Target, a DUF4873 domain-containing protein from Nocardia: MRQPDADYLGPAVVVLGDREFAVRVRLRGHRQPIDGIYRWYGRVDPDSALDAAAGNRKQRVELRTTEGAANAILGDRDFWGRLRLVGHSAPPYRISTADDLDARMTR

Starting binder, a 119-residue nanobody: QWQLVESGGGLVQAGGSLRLSCTASGFTFSKNHFGWYRQTAGNEREWVAFITSSGSTVYADSVKGRFTISRDNAKNTVYLQMNSLKPEDTAVYYCATAIIRGYYNVRYWGQGTPVTVSS

Modelled complex:
């Protein structure tokens, strides 16, 4: 059963160009009803090295976790300085079973 | 075939220190990431620390400033230096790695090394 506040919470590696950053991430996703595409998003816990490397523009990154890897867009800081991650299709974590996906679609 | 062997656990007084080691074999150590996890009875494993192949590190909030993860690629070994130990650090400690293979990850775990911190 998926936790209500995260589908993945734990360590990850953000790959930006040829640089790697060890971070903690909180990720969530859902399948969009209109196009059927799984979309996922989340936040990186504050990290000064990644924050400096990201600068003030969105960055194309690869996000690797202990459960998988996926491409993402890194950018858009919140009030607490946490960078946003956005991706779609195959997320960098294991997706719930078909029953769980069906339940999420009807919620 | 990957093998991970933890060592260095034991009994220590609160405020003390221990250094855990994780020796790995059967793989290309220098290109892999490693993590330390811990488990108390009746609970799921809790992530503690993580180190990338390039040496970048991240820690759980409960251990920041007290624990240091490091690696020695020449010795195929990952370390966890644990300082200022507290009774709540009592757990079985596991090292782990992941290899990304196409669509799915494969994770490897050691057998664990128990740590007891007495007050």
């Amino acid at each position: 059963m998926r936790q209500p506040d995260a589908d993945y919470l734990g360590p990850a590696v953000v790959v930006l160009g040829d640089r790697e950053f060890a971070v903690r991430v909180r990720l969530r996703g859902h399948r969009q009803p209109i196009d059927g595409i799984y979309r996922w998003y989340g936040r990186v816990d504050p990290d000064s090295a990644l924050d400096a490397a990201a600068g003030n523009r969105k960055q194309r990154v690869e996000l690797r976790t202990t459960e998988g890897a996926a491409n993402a867009i890194l950018g858009d800081r919140d009030f607490w300085g946490r960078l946003r991650l956005v991706g779609h299709s195959a997320p960098p974590y294991r997706i719930s079973t078909a029953d769980d996906l069906d339940a999420r679609m009807t919620r | 075939q990957w093998q991970l062997v933890e060592s260095g656990g034991g009994l220590v007084q609160a405020g003390g220190s221990l250094r855990l080691s994780c020796t790995a074999s059967g793989f290309t150590f220098s290109k892999n990431h490693f993590g330390w996890y811990r488990q108390t009875a009746g609970n799921e494993r809790e992530w503690v620390a993580f180190i990338t192949s390039s040496g970048s590190t991240v820690y759980a909030d409960s251990v920041k400033g007290r624990f240091t993860i490091s690696r020695d690629n020449a010795k195929n070994t990952v370390y966890l230096q644990m300082n200022s130990l507290k009774p709540e650090d009592t757990a079985v400690y596991y090292c782990a790695t992941a290899i990304i293979r196409g669509y799915y990850n494969v994770r490897y775990w050691g057998q664990g090394t128990p740590v007891t911190v007495s007050s």

The site combined target strands, where Pro11, Val13 and Ala22 lay among the charged Glu20, Arg24, Glu62 and Arg64, with a loop from Thr65 to Gly68. The binder covered the strands with His33 of CDR1, framework Trp47, and Phe50, Thr52, Ser56 and Val58 of CDR2, while CDR3 reached target Arg64 and the loop.

All structures and binding outcomes described here were predicted by a model, and none was measured. Numbering is sequential along each chain and follows no antibody scheme. Each variant was made from the template, the best design up to that point, and all mutations were in the binder.

## Variant 1: Ile100Arg/Tyr103Asn

In CDR3, Ile100 rested against target Arg64, and Tyr103 grazed target Ala90. Computed binding went up, and the variant became the template. Arg100 lay at the edge of target Glu62 and Ala69, Asn103 had no lasting partner, and binder Asn105 gained a main-chain hydrogen bond with target Glu67. That bond or attraction to Glu62 may have contributed.

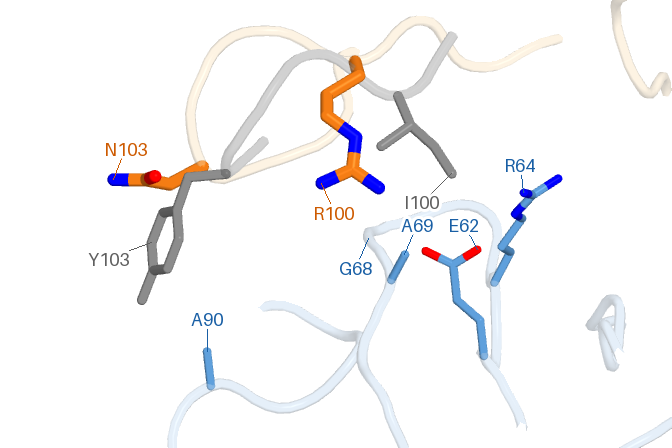
Ile100Arg/Tyr103Asn, with old side chains in gray, new ones in orange, and target residues including Glu62, Arg64 and Ala90 in blue. Here and below, any dashes link polar atoms that lie close in one sampled model; some don't hold up in repeat predictions, and the text doesn't count them.

## Variant 2: Asn105Gln/Arg107Tyr

Asn105 lay along the target loop, hydrogen-bonded to the backbone of Thr65, Thr66 and Glu67, and its CDR3 neighbor Arg107 formed a salt bridge with Glu67. The pair of mutations was computed to be unfavorable. Gln105 bonded to the backbone at target Thr65 and Gly68, and Tyr107 leaned on Thr66, probably a poor exchange for the earlier bonds and salt bridge.

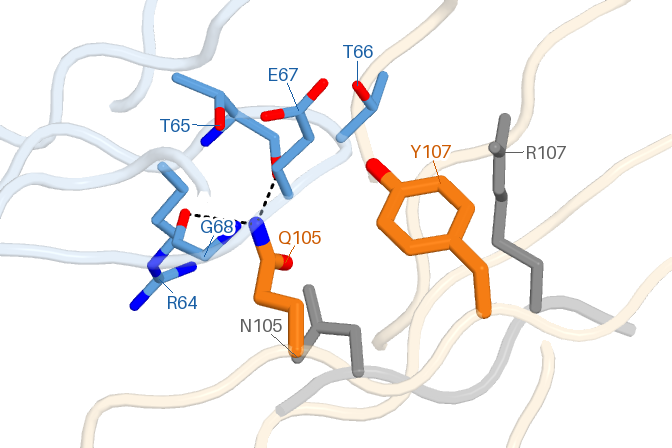
Asn105Gln/Arg107Tyr beside target residues Arg64 to Gly68.

## Variant 3: His33Tyr/Ser53Thr/Tyr104Arg

His33 contacted target Val13, Ser53 of CDR2 skimmed target Glu20, and Tyr104 of CDR3 lay against target Arg94. The modelled interaction got weaker. Tyr33 nevertheless hydrogen-bonded to target Glu20 and Arg64, and Thr53 to Glu20. Arg104 held no stable contact, a loss that may have outweighed these gains.

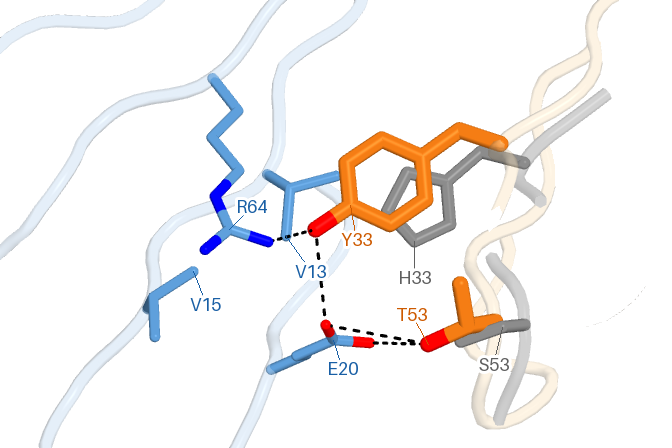
His33Tyr/Ser53Thr with target Val13, Glu20 and Arg64.

## Variant 4: Ser56Trp/Arg100Glu/Asn105Leu

Ser56 hydrogen-bonded to the backbone of target Ala22, Arg100 sat near target Glu62, and Asn105 held the target loop. Computed binding went down sharply, and the model could not place the binder reliably. Plausible causes included the loss of two hydrogen-bonding side chains, the bulk of tryptophan and an acid beside Glu62.

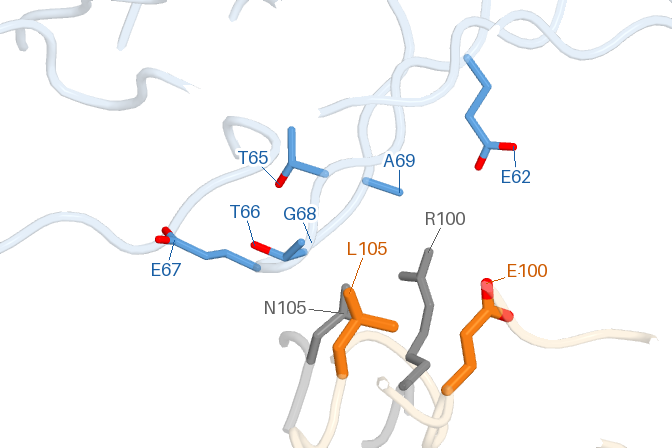
Asn105Leu/Arg100Glu laid onto the template's pose, with target Glu62 and Thr65 to Ala69.

## Variant 5: Asn32Tyr/Asn105Arg/Arg107His

Asn32 of CDR1 had no regular partner, whereas Asn105 bonded to the target loop and Arg107 paired with target Glu67. The combination was expected to hurt badly. No dependable complex emerged, perhaps because two CDR3 attachments to the loop changed together.

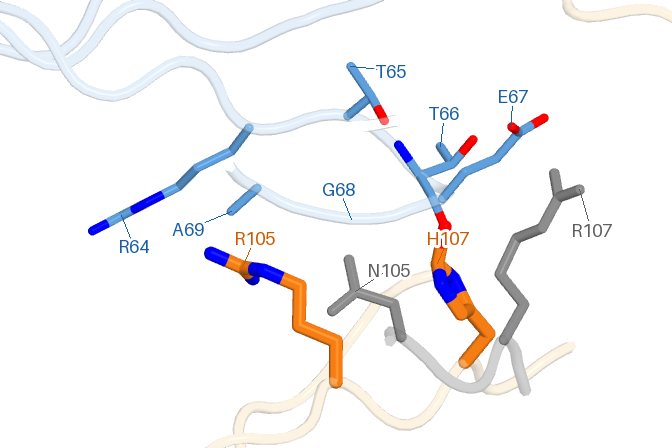
Asn105Arg/Arg107His with target residues Arg64 to Ala69.

## Variant 6: Ser53Asp

Ser53 made only glancing contact with target Glu20. This single mutation was computed to be strongly unfavorable and left the binder's placement uncertain. Repulsion between neighboring carboxylates was the likely reason, suggesting that even a marginal position can be sensitive to charge.

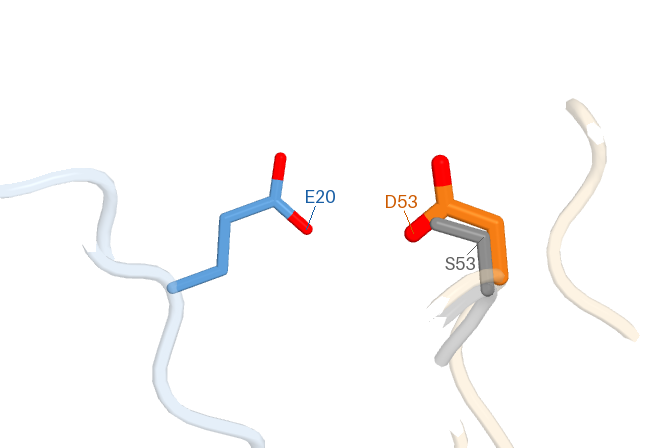
Ser53Asp beside target Glu20.

## Variant 7: Ala98Gln/Tyr104Gln

Within CDR3, Ala98 touched target Thr66 and Tyr104 rested on target Arg94. With two glutamines there, computed binding went down. Gln98 kept the Thr66 contact, but Gln104 only brushed target Glu67 and Gly68, so the cost may have come from losing aromatic packing against Arg94.

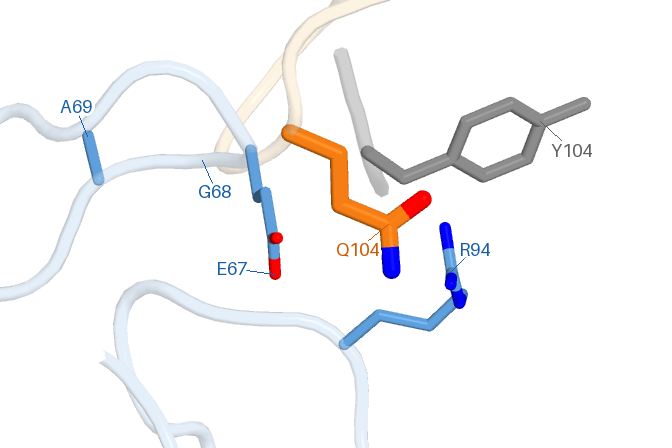
Tyr104Gln with target Glu67, Gly68, Ala69 and Arg94.

## Variant 8: Ser54Thr/Ala98Leu/Tyr104Arg

Ser54 of CDR2 grazed target Glu20, while Ala98 and Tyr104 met target Thr66 and Arg94, respectively. The modelled interaction got much weaker. Although binder Ser53 gained a hydrogen bond to Glu20, Leu98 scarcely reached the target loop and Arg104 found no steady partner. Binder Asn105 also lost its bonds to target Thr66 and Glu67, which suggested that CDR3 had loosened.

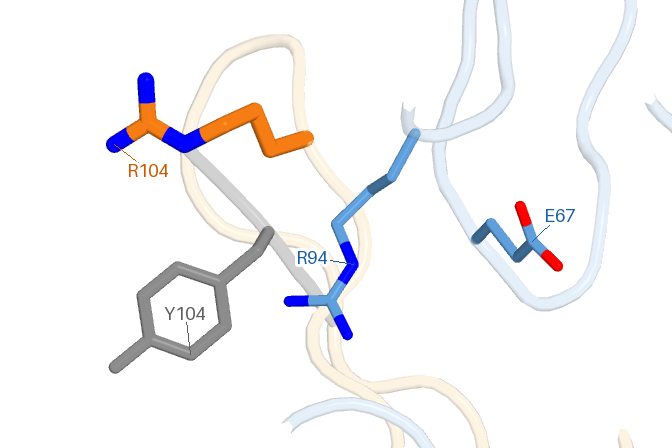
Tyr104Arg with target Glu67 and Arg94.

## Variant 9: Phe50Leu/Ser54Asp/Arg107Glu

Phe50 covered target Pro11 and Val13, Ser54 bordered target Glu20, and Arg107 paired with target Glu67. Computed binding went down steeply, with no trustworthy arrangement of the chains. Each new acid probably faced a target glutamate, and leucine offered less surface to the nonpolar patch.

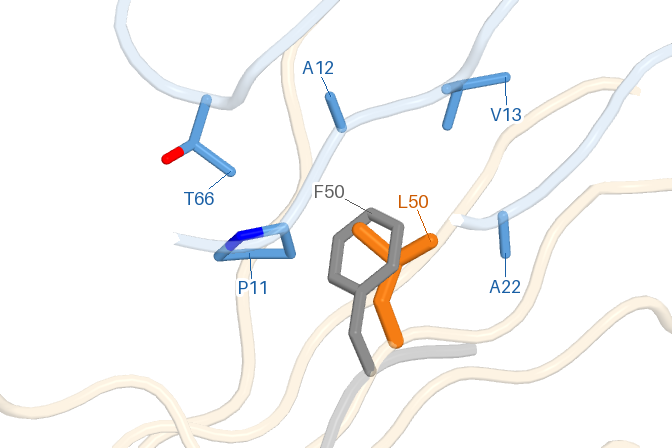
Phe50Leu with target Pro11, Val13, Ala22 and Thr66.

## Variant 10: Ile99Asp/Asn105Met/Arg107Leu

Ile99 of CDR3 had no consistent target contact, while Asn105 and Arg107 made polar links to the target loop. Together the mutations were expected to hurt. Met105 spread over target Arg64 and the loop, Leu107 met target Thr66, and binder Ser53 and Asn103 gained hydrogen bonds to target Glu20 and Ala69, respectively. The lost polar links, or an effect of Asp99 on CDR3 shape, may have cost more.

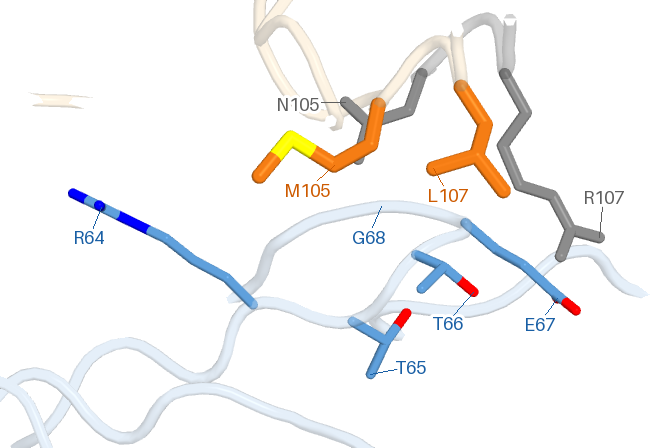
Asn105Met/Arg107Leu along target residues Arg64 to Gly68.

## Variant 11: Ser54Thr/Ala98Leu/Asn105Met

Ser54 lay at the fringe of target Glu20, Ala98 touched target Thr66, and Asn105 bonded to the target loop's backbone. The modelled interaction got stronger, making this the new template. Leu98 packed against Thr66, and Met105 lay on target Gly68 while keeping the main-chain bond to Glu67. Binder Ser53 bonded to Glu20, binder Ser56 packed against target Ala22, and binder Tyr104 met the target's own Arg104. Variant 8 shared the first two mutations, so the difference between them lay at binder positions 104 and 105.

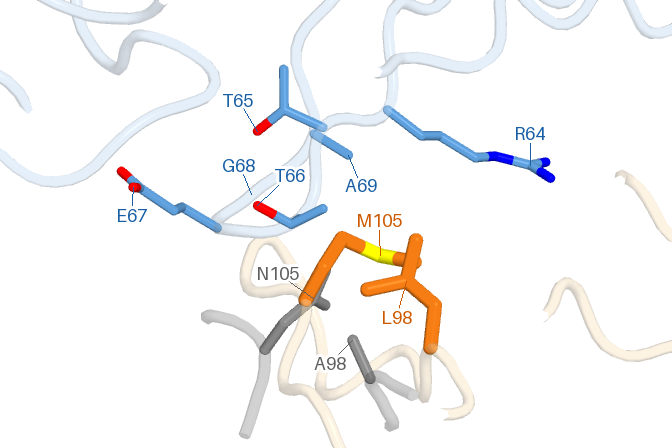
Asn105Met/Ala98Leu with target residues Arg64 to Ala69.

## Variant 12: His33Tyr

His33 rested on target Val13 alone. Its replacement was computed to be favorable and was carried forward. Tyr33 kept that contact and added packing and hydrogen bonds with target Glu20 and Arg64, although binder Tyr104 left target Arg104. The longer phenol apparently bridged the two charged residues, hinting that the accompanying mutations had held back variant 3.

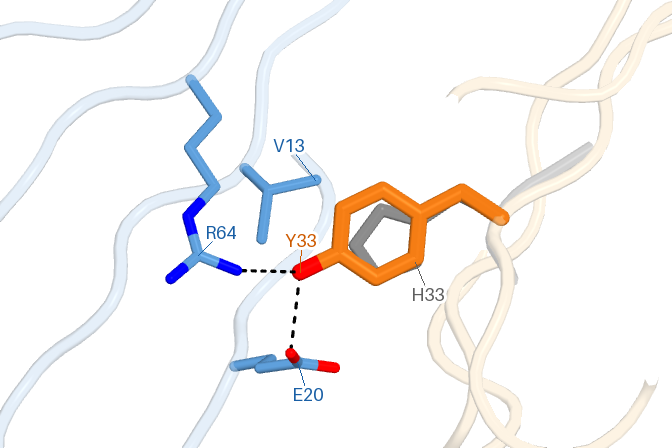
His33Tyr with target Val13, Glu20 and Arg64.

## Variant 13: Tyr33Leu/Phe50Tyr/Arg107Gln

Tyr33 engaged target Val13, Glu20 and Arg64, Phe50 covered target Pro11 and Val13, and Arg107 now leaned on target Thr66. These changes were expected to hurt severely. Leu33 hardly reached Val13, Tyr50 traded Val13 for Thr66, and Gln107 only skimmed Thr66. Uncovering Val13 and losing the Tyr33 hydrogen bonds probably both mattered.

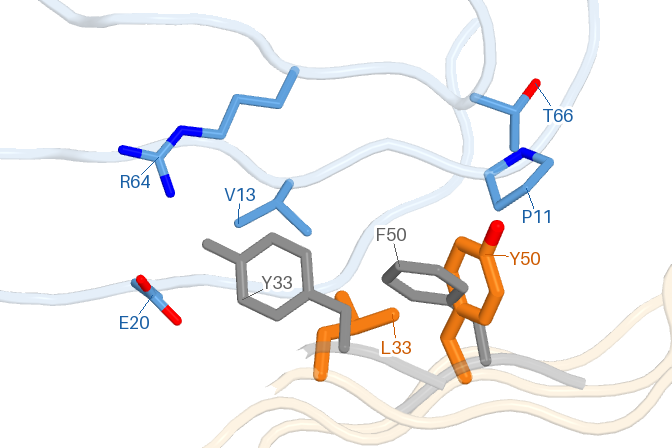
Tyr33Leu/Phe50Tyr with target Pro11, Val13, Glu20, Arg64 and Thr66.

## Variant 14: Tyr33Ser/Phe50Tyr/Met105Tyr

Tyr33 and Phe50 shared target Val13, and Met105 lay against target Arg64 and Gly68. The modelled interaction became far weaker, and no binding mode was predicted with confidence. Serine was presumably too short to span target Glu20 and Arg64, though either new tyrosine could have added to the loss.

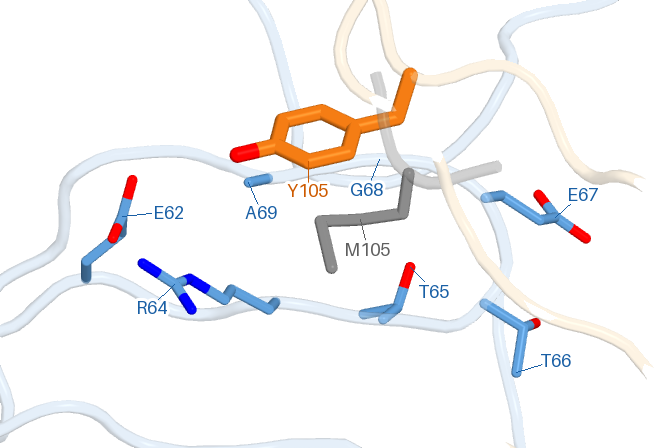
Met105Tyr with target Glu62 and Arg64 to Ala69.

## Variant 15: Tyr33Phe/Thr54Ala

Tyr33 hydrogen-bonded to target Glu20 and Arg64, while Thr54 just reached Glu20. Computed binding went down. Phe33 still packed against target Val13 and Glu20 but made neither bond, and Ala54 remained marginal. The missing tyrosine hydroxyl was therefore the likelier cause.

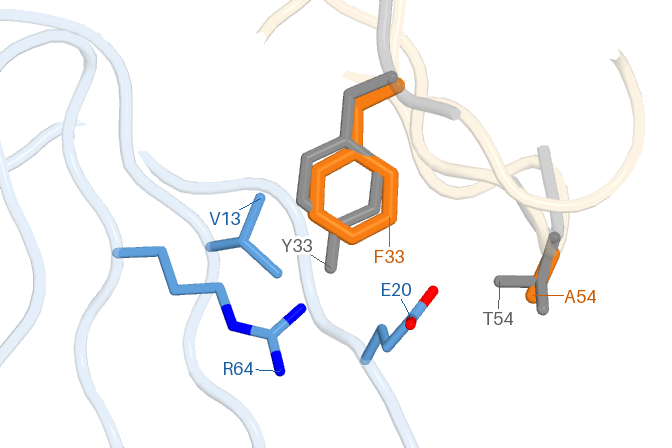
Tyr33Phe/Thr54Ala with target Val13, Glu20 and Arg64.

## Variant 16: Tyr104Arg/Val106Ser/Arg107Leu

In this template's CDR3, Tyr104 only brushed target Glu67 and Gly68, Val106 had no lasting contact, and Arg107 rested on target Thr66. The set was expected to help and was kept. Leu107 retained Thr66, Ser106 grazed target Thr66 and Arg94, and binder Met105 gained packing on Thr66 and a backbone hydrogen bond to Arg94. Better seating of CDR3 may have offset the like charges of binder Arg104 and nearby target Arg94. Unlike in variants 3, 7 and 8, Tyr104 also had no packing against Arg94 to lose.

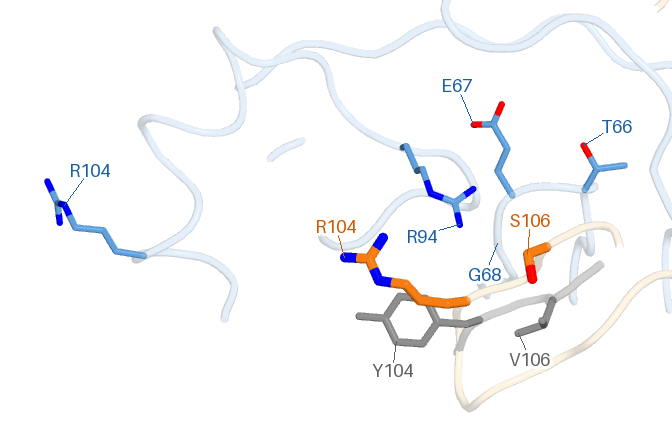
Tyr104Arg/Val106Ser with target Thr66, Glu67, Gly68, Arg94 and Arg104.

## The resulting interface

Variant 16 was the best design overall, with computed binding far above that of the starting nanobody.

Its sequence: QWQLVESGGGLVQAGGSLRLSCTASGFTFSKNYFGWYRQTAGNEREWVAFITSTGSTVYADSVKGRFTISRDNAKNTVYLQMNSLKPEDTAVYYCATLIRRGNRMSLYWGQGTPVTVSS

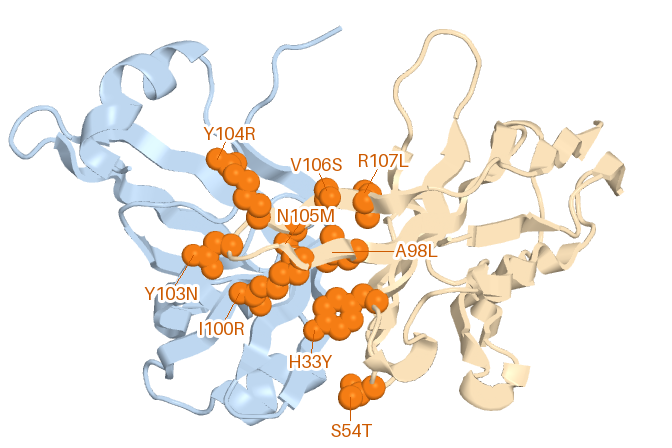
The final complex, with the target in pale blue, the binder in pale orange, and side chains that differ from the start as orange spheres.

On the target's strands, the predictions favored covering Pro11, Val13 and Ala22 to Arg24 with binder Trp47, Phe50, Thr52 and Val58, although only Phe50 among these was varied. The clearest preference was for tyrosine at binder position 33, which combined packing on Val13 with hydrogen bonds to target Glu20 and Arg64. The small, polar Ser53 and Ser56 of the binder bonded to target Glu20 and the Ala22 backbone, and binder Asp61 and Arg100 formed salt bridges with target Arg24 and Glu62, respectively.

At the target loop, the favored design surrounded Thr66 with the binder's nonpolar Leu98, Met105 and Leu107, supported by main-chain bonds from binder Asn103 and Met105 to target Ala69 and Glu67. Those nonpolar residues arrived in combinations and also appeared in unfavorable variants, so their value probably depended on their neighbors.

The predictions argued against an acid at binder position 53 and, less directly, against acids at 54, 100 or 107, all near target glutamates. They also disfavored every combination that replaced binder Tyr33 or Phe50.